# Substitutions in an antibody Fv against a four helix bundle protein

The target is a four helix bundle protein from Bacteria candidate phyla.

Target sequence: MQNRQIKNLQMSRHPIHLRSYKFTLSVVELAKSIRVDTINRSLVSQMIRSGTSVSANLQEADAGISRKDFINKITISLKEARETIYWLTLLKDSNYIALDRWQAIVSEGDEIARILAQIKINSQRQAVK

Starting Fv, with heavy (HC) and light (LC) chains each numbered sequentially: VH: QVQLLESGAVLARPGTSVKISCKASGFTITNFAMHWVKQRPGQGLEWIGGNKLSIGITMYDPKFQGRVTITADTSTSTVFMELSSLRSEDTAVYYCAREMGASLDYWGQGTLVTVSS VL: DIQMTQSPSSLSASVGDRVTITCKASQDILGFLSWYQQKPEKAPKSLIYYADNLRDGVPSRFSGSGSGTDYTLTISSLQPEDFATYYCLQALNYPATFGGGTKVEIK

Computed backbone of the complex, before any changes:
């Protein structure tokens, strides 16, 4: 039931919705594999918060009532994608995440950041008309 | 250690095809976009195209007019670039490179392709 | 397509000099710019990614800056091993596009 509802929301006009949702799931699945300890608790929490915010801000962008609001939400989603990459890298450098797991997630995070940047630029150009 | 090892130099006739290989070690090629870059003698760098296997996307520069095909074999960790209908201006060094952080962080040693009449 | 205009096309400088190389994009690229060093008959080496992040193992005398359409590579104190050709690359939009290159020669 919940998966079907989420799939319908993520299958809106642009493929980035599905990709960002899958990225969020990858971050959550990675978090499940980390044995949380007193050192890494806040780092893992930050990774989850920023990772899930990518998709959440995309959903808010679609619900926005103006182009300026849309651009603002896309910008926030882009920042959250870059922040997620930061937390992932810190956890990898701290030996909490295996190199191959880190490589896979960060590669997708970088691509999502590129697509969000493209959407932002295109929306800004349309606003200038 | 990340390494990209390209196939050896090629001497080819105009109108024929060449297929260059790029064998990766030290990383899983399906996790990264892999790119090809051309450099003619004494000239600058020119992006040809790239492929990200995990999402099935291949991108090409339109300047190559459909003459380039980029493929991969995950069982051998190898990416390929095939360039057809060779012309004299195709004489160049061809690099494969891995993308990380919207940049090309590791490069192959380059493959010289010489097209002679 | 996004065009990258790199300047100067060449320069001569002495060891110890501060060297500045610029790239201008035909549209905003949001910091999706990287810098490469290439020595004769060698593959390019990555120096800087995302405009200002220095790649591991690259000497701290190299730095990147800029935003929007205007980006700069700086070598704070030129060393003999820094003579090479330098390229920028935008990778925001496909086709990805390189600048024309800057050849740095030591006097």
């Amino acid at each position: 039931m919940q998966n079907r509802q989420i799939k319908n929301l993520q299958m809106s006009r642009h493929p980035i919705h599905l990709r960002s949702y899958k990225f969020t799931l990858s971050v959550v699945e990675l978090a499940k594999s980390i044995r949380v300890d007193t050192i890494n608790r806040s780092l893992v929490s930050q990774m989850i918060r920023s990772g899930t915010s990518v998709s959440a801000n995309l959903q808010e962008a679609d619900a926005g009532i103006s182009r300026k609001d849309f651009i603002n939400k896309i910008t926030i989603s882009l920042k959250e994608a870059r922040e997620t990459i930061y937390w992932l890298t810190l956890l990898k450098d701290s030996n909490y995440i295996a190199l191959d797991r880190w490589q896979a997630i960060v590669s997708e995070g970088d691509e999502i950041a590129r697509i969000l940047a493209q959407i932002k630029i295109n929306s800004q150009r349309q606003a200038v008309k | 250690q990340v390494q990209l090892l390209e196939s050896g130099a090629v001497l080819a006739r105009p109108g024929t095809s060449v297929k260059i290989s790029c064998k990766a070690s030290g990383f899983t090629i399906t996790n990264f976009a892999m790119h090809w870059v051309k450099q003619r003698p004494g000239q600058g760098l020119e992006w040809i195209g790239g492929n990200k296997l995990s999402i099935g996307i291949t991108m090409y520069d339109p300047k190559f007019q459909g003459r380039v095909t980029i493929t991969a074999d995950t069982s051998t960790s190898t990416v390929f670039m095939e360039l057809s209908s060779l012309r004299s201006e195709d004489t160049a060094v061809y690099y494969c490179a891995r993308e990380m952080g919207a940049s090309l962080d590791y490069w192959g040693q380059g493959t010289l392709v010489t097209v002679s009449s | 397509d996004i065009q990258m205009t790199q300047s100067p096309s060449s320069l001569s400088a002495s060891v110890g000099d501060r060297v500045t190389i610029t790239c201008k994009a035909s549209q905003d690229i949001l910091g999706f710019l990287s810098w490469y060093q290439q020595k004769p008959e060698k593959a390019p080496k990555s120096l800087i990614y995302y405009a200002d992040n220095l790649r591991d193992g690259v000497p701290s005398r190299f730095s990147g800056s800029g935003s929007g359409t205007d980006y700069t590579l700086t070598i704070s104190s030129l060393q003999p091993e820094d003579f090479a050709t330098y390229y920028c690359l935008q990778a925001l939009n496909y086709p990805a596009t390189f600048g024309g290159g800057t050849k740095v020669e030591i006097k």

All structures and outcomes described here are computational predictions, evaluated at the binding interface, and none is measured.

## 1. HC Lys52 to Tyr and LC Asn93 to Leu

Combining HC Lys52 to Tyr with LC Asn93 to Leu is predicted to weaken binding greatly, so the starting design remains the reference, the design that each candidate modifies and is compared with. HC Lys52, in CDR-H2, forms a hydrogen bond to target Ser107 and a salt bridge with Glu108, despite lying near the like-charged Arg19. LC Asn93, in CDR-L3, only grazes target Gln118. The candidate cannot be placed reliably on the target. Losing the salt bridge may contribute, but the substitutions cannot be separated here.

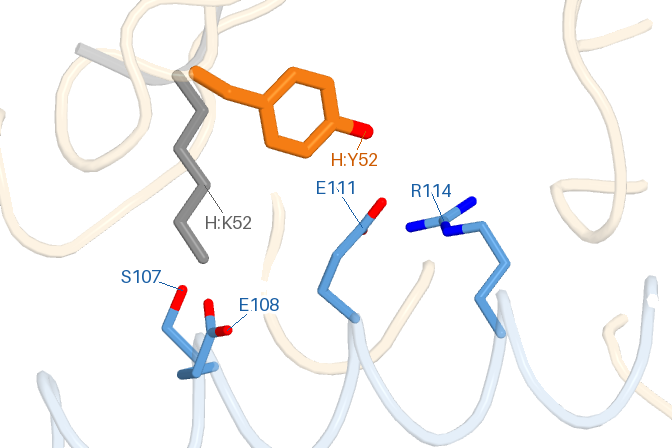
HC Lys52 to Tyr, overlaid on the reference pose near target Ser107, Glu108, Glu111 and Arg114, with the old side chain gray, the new one orange and target residues blue. These views use one predicted model apiece and draw its polar contacts as dashes; the text follows the consensus of the predictions, so the two can differ.

## 2. LC Tyr94 to Val

With LC Tyr94 to Val, predicted affinity decreases. This CDR-L3 tyrosine brushes target Glu111 and Arg114, and the valine candidate has no dependable binding mode. Such light contacts explain little, although the ring's reach may matter.

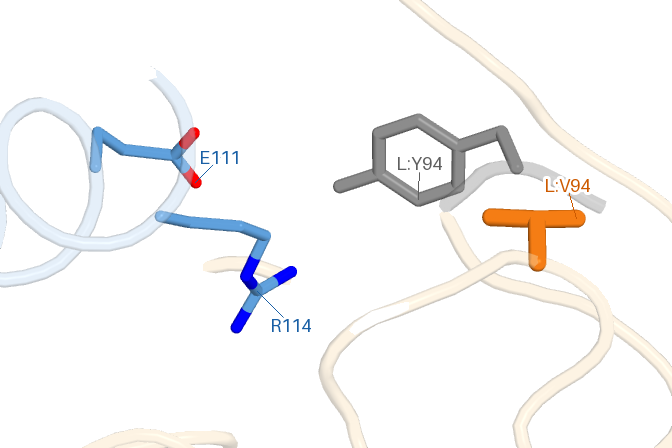
LC Tyr94 to Val beside target Glu111 and Arg114.

## 3. HC Lys52 to Phe and LC Arg55 to Glu

Together, HC Lys52 to Phe and LC Arg55 to Glu are expected to reduce affinity sharply. Phenylalanine cannot reproduce the lysine's polar bonds to target Ser107 and Glu108, while LC Arg55, in CDR-L2, has no consistent contact to lose. The candidate's placement is uncertain, and either substitution could be responsible.

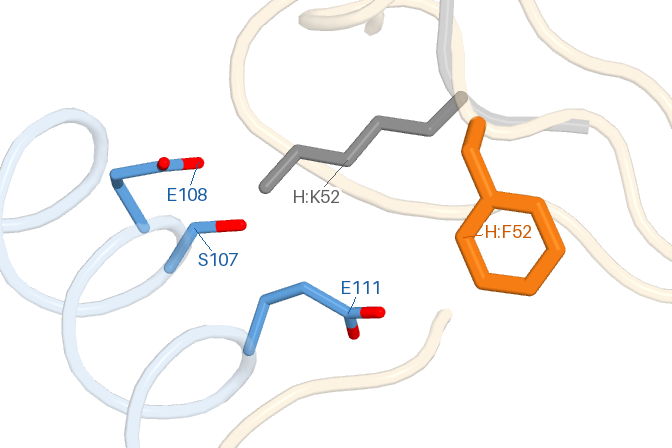
HC Lys52 to Phe, overlaid on the reference pose near target Ser107, Glu108 and Glu111.

## 4. HC Met100 to Asn

HC Met100 to Asn is predicted to weaken binding. The CDR-H3 methionine rests against target Trp102, and no reliable complex emerges without it. A shorter, polar amide is probably a poorer partner for the indole ring.

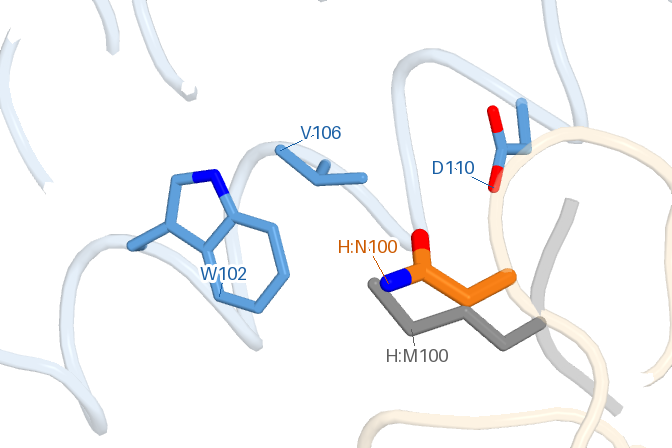
HC Met100 to Asn with target Trp102, Val106 and Asp110.

## 5. LC Asn93 to Phe

On changing LC Asn93 to Phe, predicted affinity increases greatly, and this candidate becomes the reference. Where asparagine scarcely reaches target Gln118, phenylalanine lies against both Gln118 and Ile121. Neighbouring LC Leu92 also gains contact with target Arg114. The ring plausibly buries nonpolar helix surface that the small amide leaves exposed.

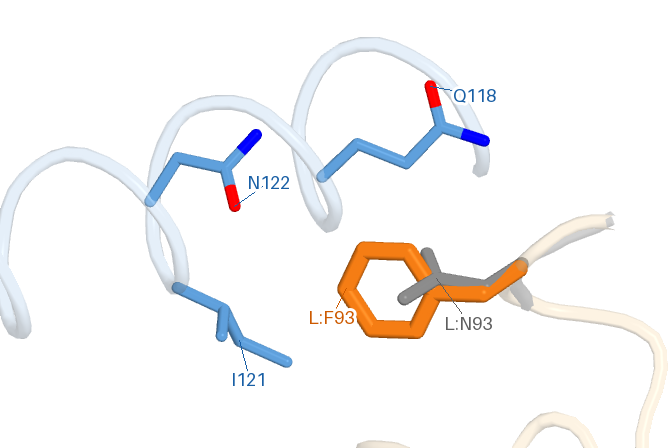
LC Asn93 to Phe near target Gln118, Ile121 and Asn122, with the earlier binder overlaid on the new pose.

## 6. LC Leu92 to Phe

LC Leu92 to Phe is expected to reduce affinity markedly. The leucine fits against target Arg114, Ala117 and Gln118, with a backbone hydrogen bond to Gln118. The candidate finds no convincing orientation, suggesting that this site cannot accommodate a larger, rigid ring.

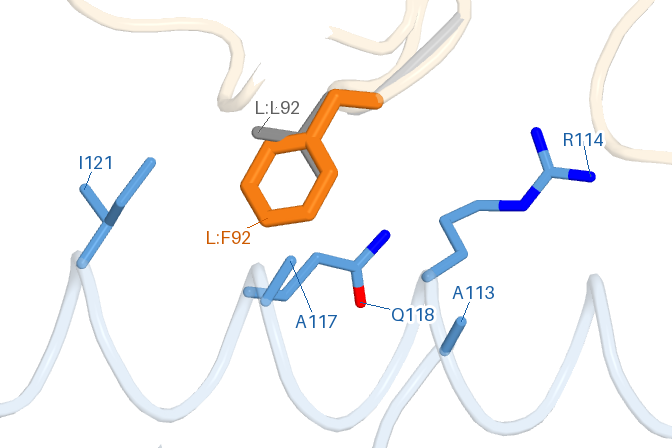
LC Leu92 to Phe, overlaid on the reference pose near target Arg114, Ala117 and Gln118.

## 7. HC Lys52 to Tyr

Made alone, HC Lys52 to Tyr leaves predicted affinity essentially unchanged and is not retained. In this reference the lysine only skims target Glu111, whereas tyrosine contacts and hydrogen-bonds to target Lys22 in a different binding orientation. Lysine is therefore replaceable in this background, although the presence of LC Phe93 prevents a clean comparison with candidate 1.

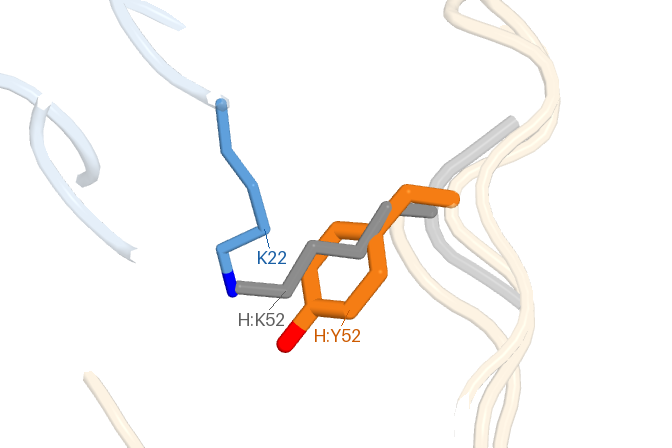
HC Lys52 to Tyr near target Lys22, with the earlier binder overlaid on the new pose.

## 8. HC Gly101 to Arg

HC Gly101 to Arg is predicted to strengthen binding and is carried into the reference. This CDR-H3 position keeps its backbone hydrogen bond to target Asp110 and now also packs against that residue. A long, positive side chain probably suits the acidic surface. Elsewhere, HC Lys52 regains its hydrogen bond to target Ser107, while HC Phe32 loses contact with that serine.

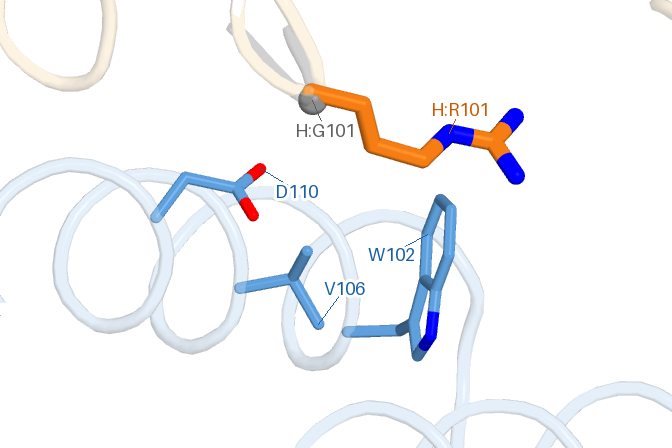
HC Gly101 to Arg with target Trp102, Val106 and Asp110.

## 9. HC Arg101 to Glu

After HC Arg101 to Glu, predicted affinity decreases steeply. The backbone hydrogen bond to target Asp110 survives, but the packing disappears and the binder shifts. Repulsion between the carboxylates is a likely cause, consistent with the preference for arginine over glycine.

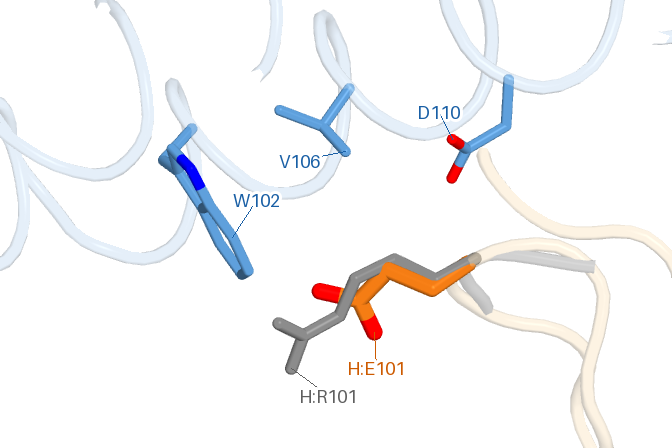
HC Arg101 to Glu with target Trp102, Val106 and Asp110.

## 10. LC Phe93 to Ser

Changing LC Phe93 to Ser is expected to reduce affinity. Packing against target Gln118 and Ile121 dwindles to a faint contact with Gln118, and LC Leu92 loses target Arg114. This reverses the contacts gained in candidate 5, supporting the inference that a small polar residue covers too little surface here.

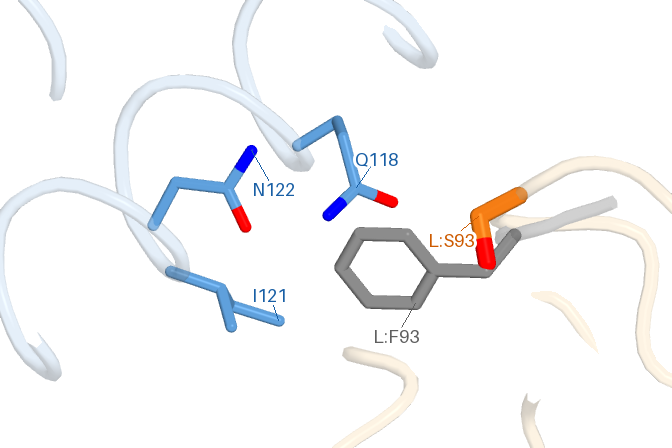
LC Phe93 to Ser beside target Gln118, Ile121 and Asn122.

## 11. LC Asp28 to Ile

LC Asp28 to Ile is predicted to weaken binding severely. The CDR-L1 aspartate lies against target Ile121, so a hydrophobic replacement might seem suitable, yet the resulting complex is poorly defined. The contacts do not explain this outcome.

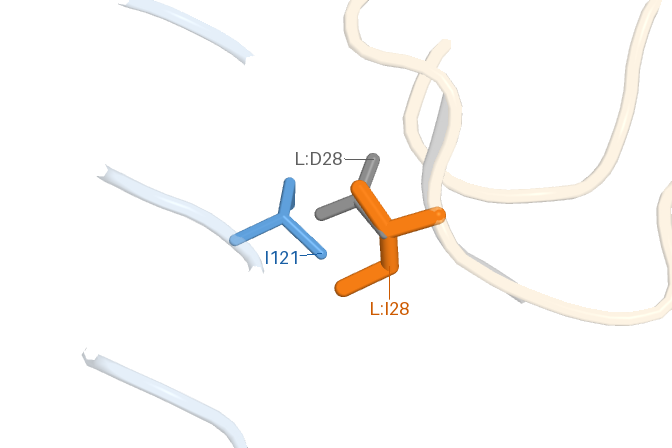
LC Asp28 to Ile, overlaid on the reference pose near target Ile121.

## 12. LC Tyr50 to His

With LC Tyr50 to His, predicted affinity decreases sharply. The CDR-L2 tyrosine both rests on target Asp110 and hydrogen-bonds to it, whereas the histidine candidate has no trustworthy placement. Histidine can form hydrogen bonds, but may be too short to make this one.

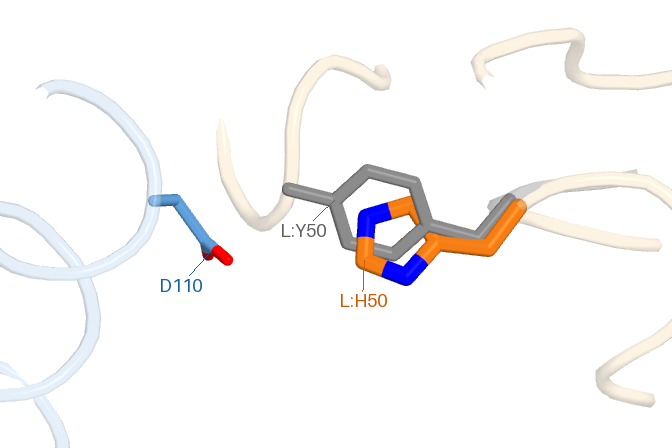
LC Tyr50 to His, overlaid on the reference pose near target Asp110.

## 13. HC Asn31 to His

HC Asn31 to His leaves predicted affinity about the same, and the reference keeps asparagine. Either residue at this CDR-H1 position contacts target Ala104 and makes a backbone hydrogen bond to Ser107. These interactions apparently depend little on which side chain is present.

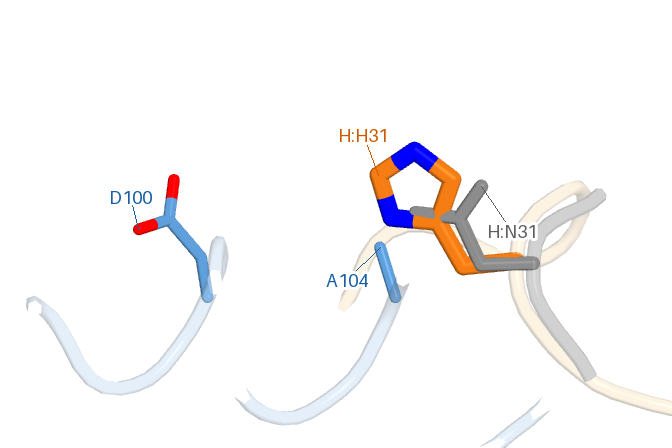
HC Asn31 to His beside target Asp100 and Ala104.

## 14. LC Phe32 to Tyr

LC Phe32 to Tyr is expected to reduce affinity. In CDR-L1, phenylalanine covers target Ala113, Arg114 and Ala117. Tyrosine keeps Arg114 and hydrogen-bonds to its backbone but loses the alanines, and LC Leu30 loses its backbone hydrogen bond to target Arg82. New contacts from HC Phe32 and HC Met100 to target Ser107 do not compensate. The hydroxyl may displace the ring from a nonpolar patch.

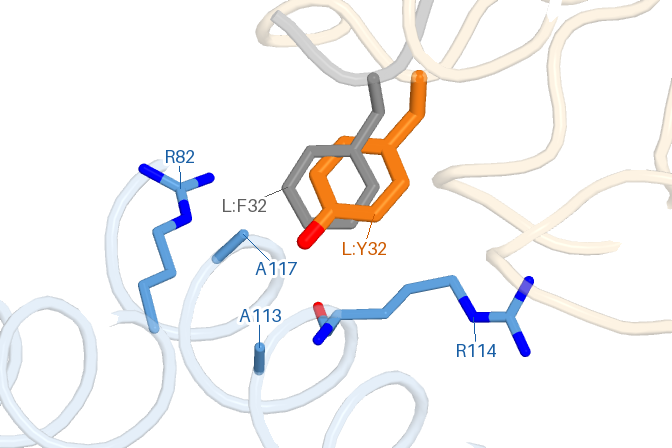
LC Phe32 to Tyr with target Arg82, Ala113, Arg114 and Ala117.

## 15. LC Leu92 to Glu

Changing LC Leu92 to Glu is predicted to weaken binding greatly. Leucine's close fit with target Arg114, Ala117 and Gln118 gives way to an unresolved binding mode. Despite the nearby arginine, burying a charge is probably costly. Together with candidate 6, this suggests that both shape and hydrophobicity matter here.

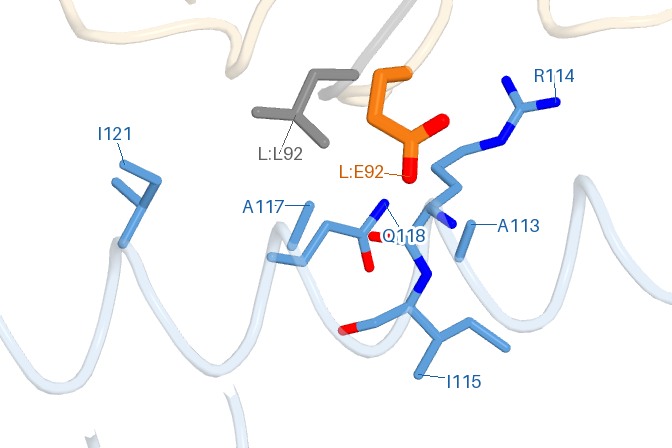
LC Leu92 to Glu, overlaid on the reference pose near target Arg114, Ala117 and Gln118.

## 16. LC Leu30 to Ser and LC Ala91 to Ser

Pairing LC Leu30 to Ser with LC Ala91 to Ser is expected to enhance affinity, and both enter the reference. In CDR-L1, Ser30 gives up leucine's packing against target Ala117 and Ile121, but adds a side-chain hydrogen bond to target Arg82 alongside the backbone one. In CDR-L3, Ser91 preserves the backbone hydrogen bond to target Arg114. HC Arg101 gains contact with target Val106 and loses its backbone bond to Asp110. The added bond to Arg82 may outweigh the lost packing, but neither substitution is tested alone.

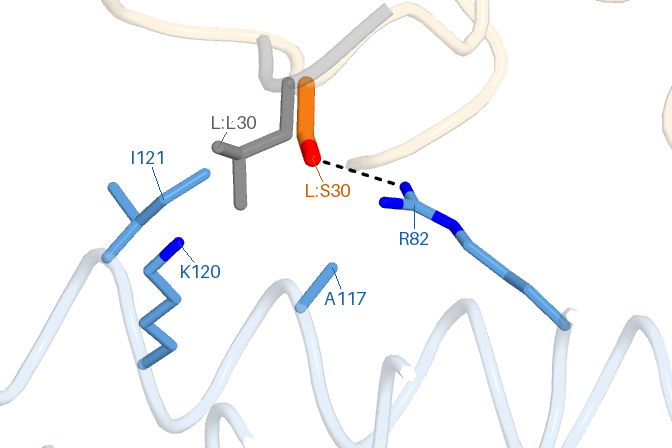
LC Leu30 to Ser with target Arg82, Ala117, Lys120 and Ile121.

## 17. HC Ile55 to Leu and HC Glu99 to Val

When HC Ile55 to Leu accompanies HC Glu99 to Val, predicted affinity decreases greatly. The binder adopts a different orientation, with CDR-H2 position 55 exchanging a marginal contact with target Arg19 for packing against Lys22. In CDR-H3, the salt bridge from Glu99 to target Arg114 disappears, and valine makes no lasting contact. Losing this charge pair is a plausible cause, though its effect is not isolated.

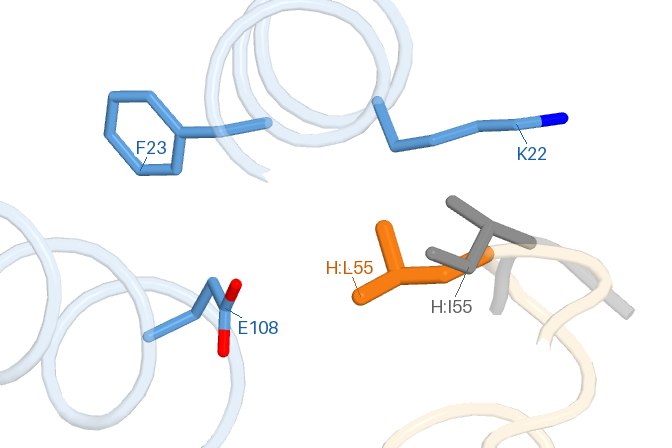
HC Ile55 to Leu near target Lys22, Phe23 and Glu108, with the earlier binder overlaid on the new pose.

## The final design and the target's preferences

Candidate 16 is the best design overall, carrying HC Gly101 to Arg, LC Leu30 to Ser, LC Ala91 to Ser and LC Asn93 to Phe. Its predicted affinity is far above that of the starting design, and its interface is modelled with confidence.

Final sequence: VH: QVQLLESGAVLARPGTSVKISCKASGFTITNFAMHWVKQRPGQGLEWIGGNKLSIGITMYDPKFQGRVTITADTSTSTVFMELSSLRSEDTAVYYCAREMRASLDYWGQGTLVTVSS VL: DIQMTQSPSSLSASVGDRVTITCKASQDISGFLSWYQQKPEKAPKSLIYYADNLRDGVPSRFSGSGSGTDYTLTISSLQPEDFATYYCLQSLFYPATFGGGTKVEIK

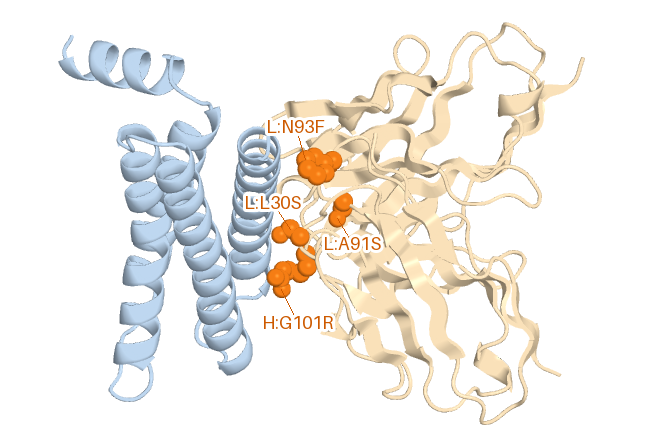
The final complex, with the target pale blue, the binder pale orange and side chains that differ from the start as orange spheres.

The predictions favor close nonpolar packing along the target helix from Ala113 to Ile121, supplied by phenylalanine at LC 32, leucine at LC 92 and phenylalanine at LC 93, the clearest single gain. They also favor complementary partners for the target's charges. Target Asp110 takes a salt bridge from HC Arg101 and a hydrogen bond from LC Tyr50, while target Arg114 pairs with HC Glu99 and hydrogen-bonds to LC Tyr94. A flexible hydrophobic residue, HC Met100, covers target Trp102, Gln103 and Val106. Serines at LC 30 and LC 91 are favored as a pair, and HC 31 and HC 52 show some tolerance.

The same predictions argue against acidic residues at HC 101 or LC 92, an aromatic ring at LC 92, an added hydroxyl at LC 32 and isoleucine at LC 28. They also disfavor small polar residues at LC 93 or HC 100, and shorter replacements for the tyrosines at LC 50 and LC 94.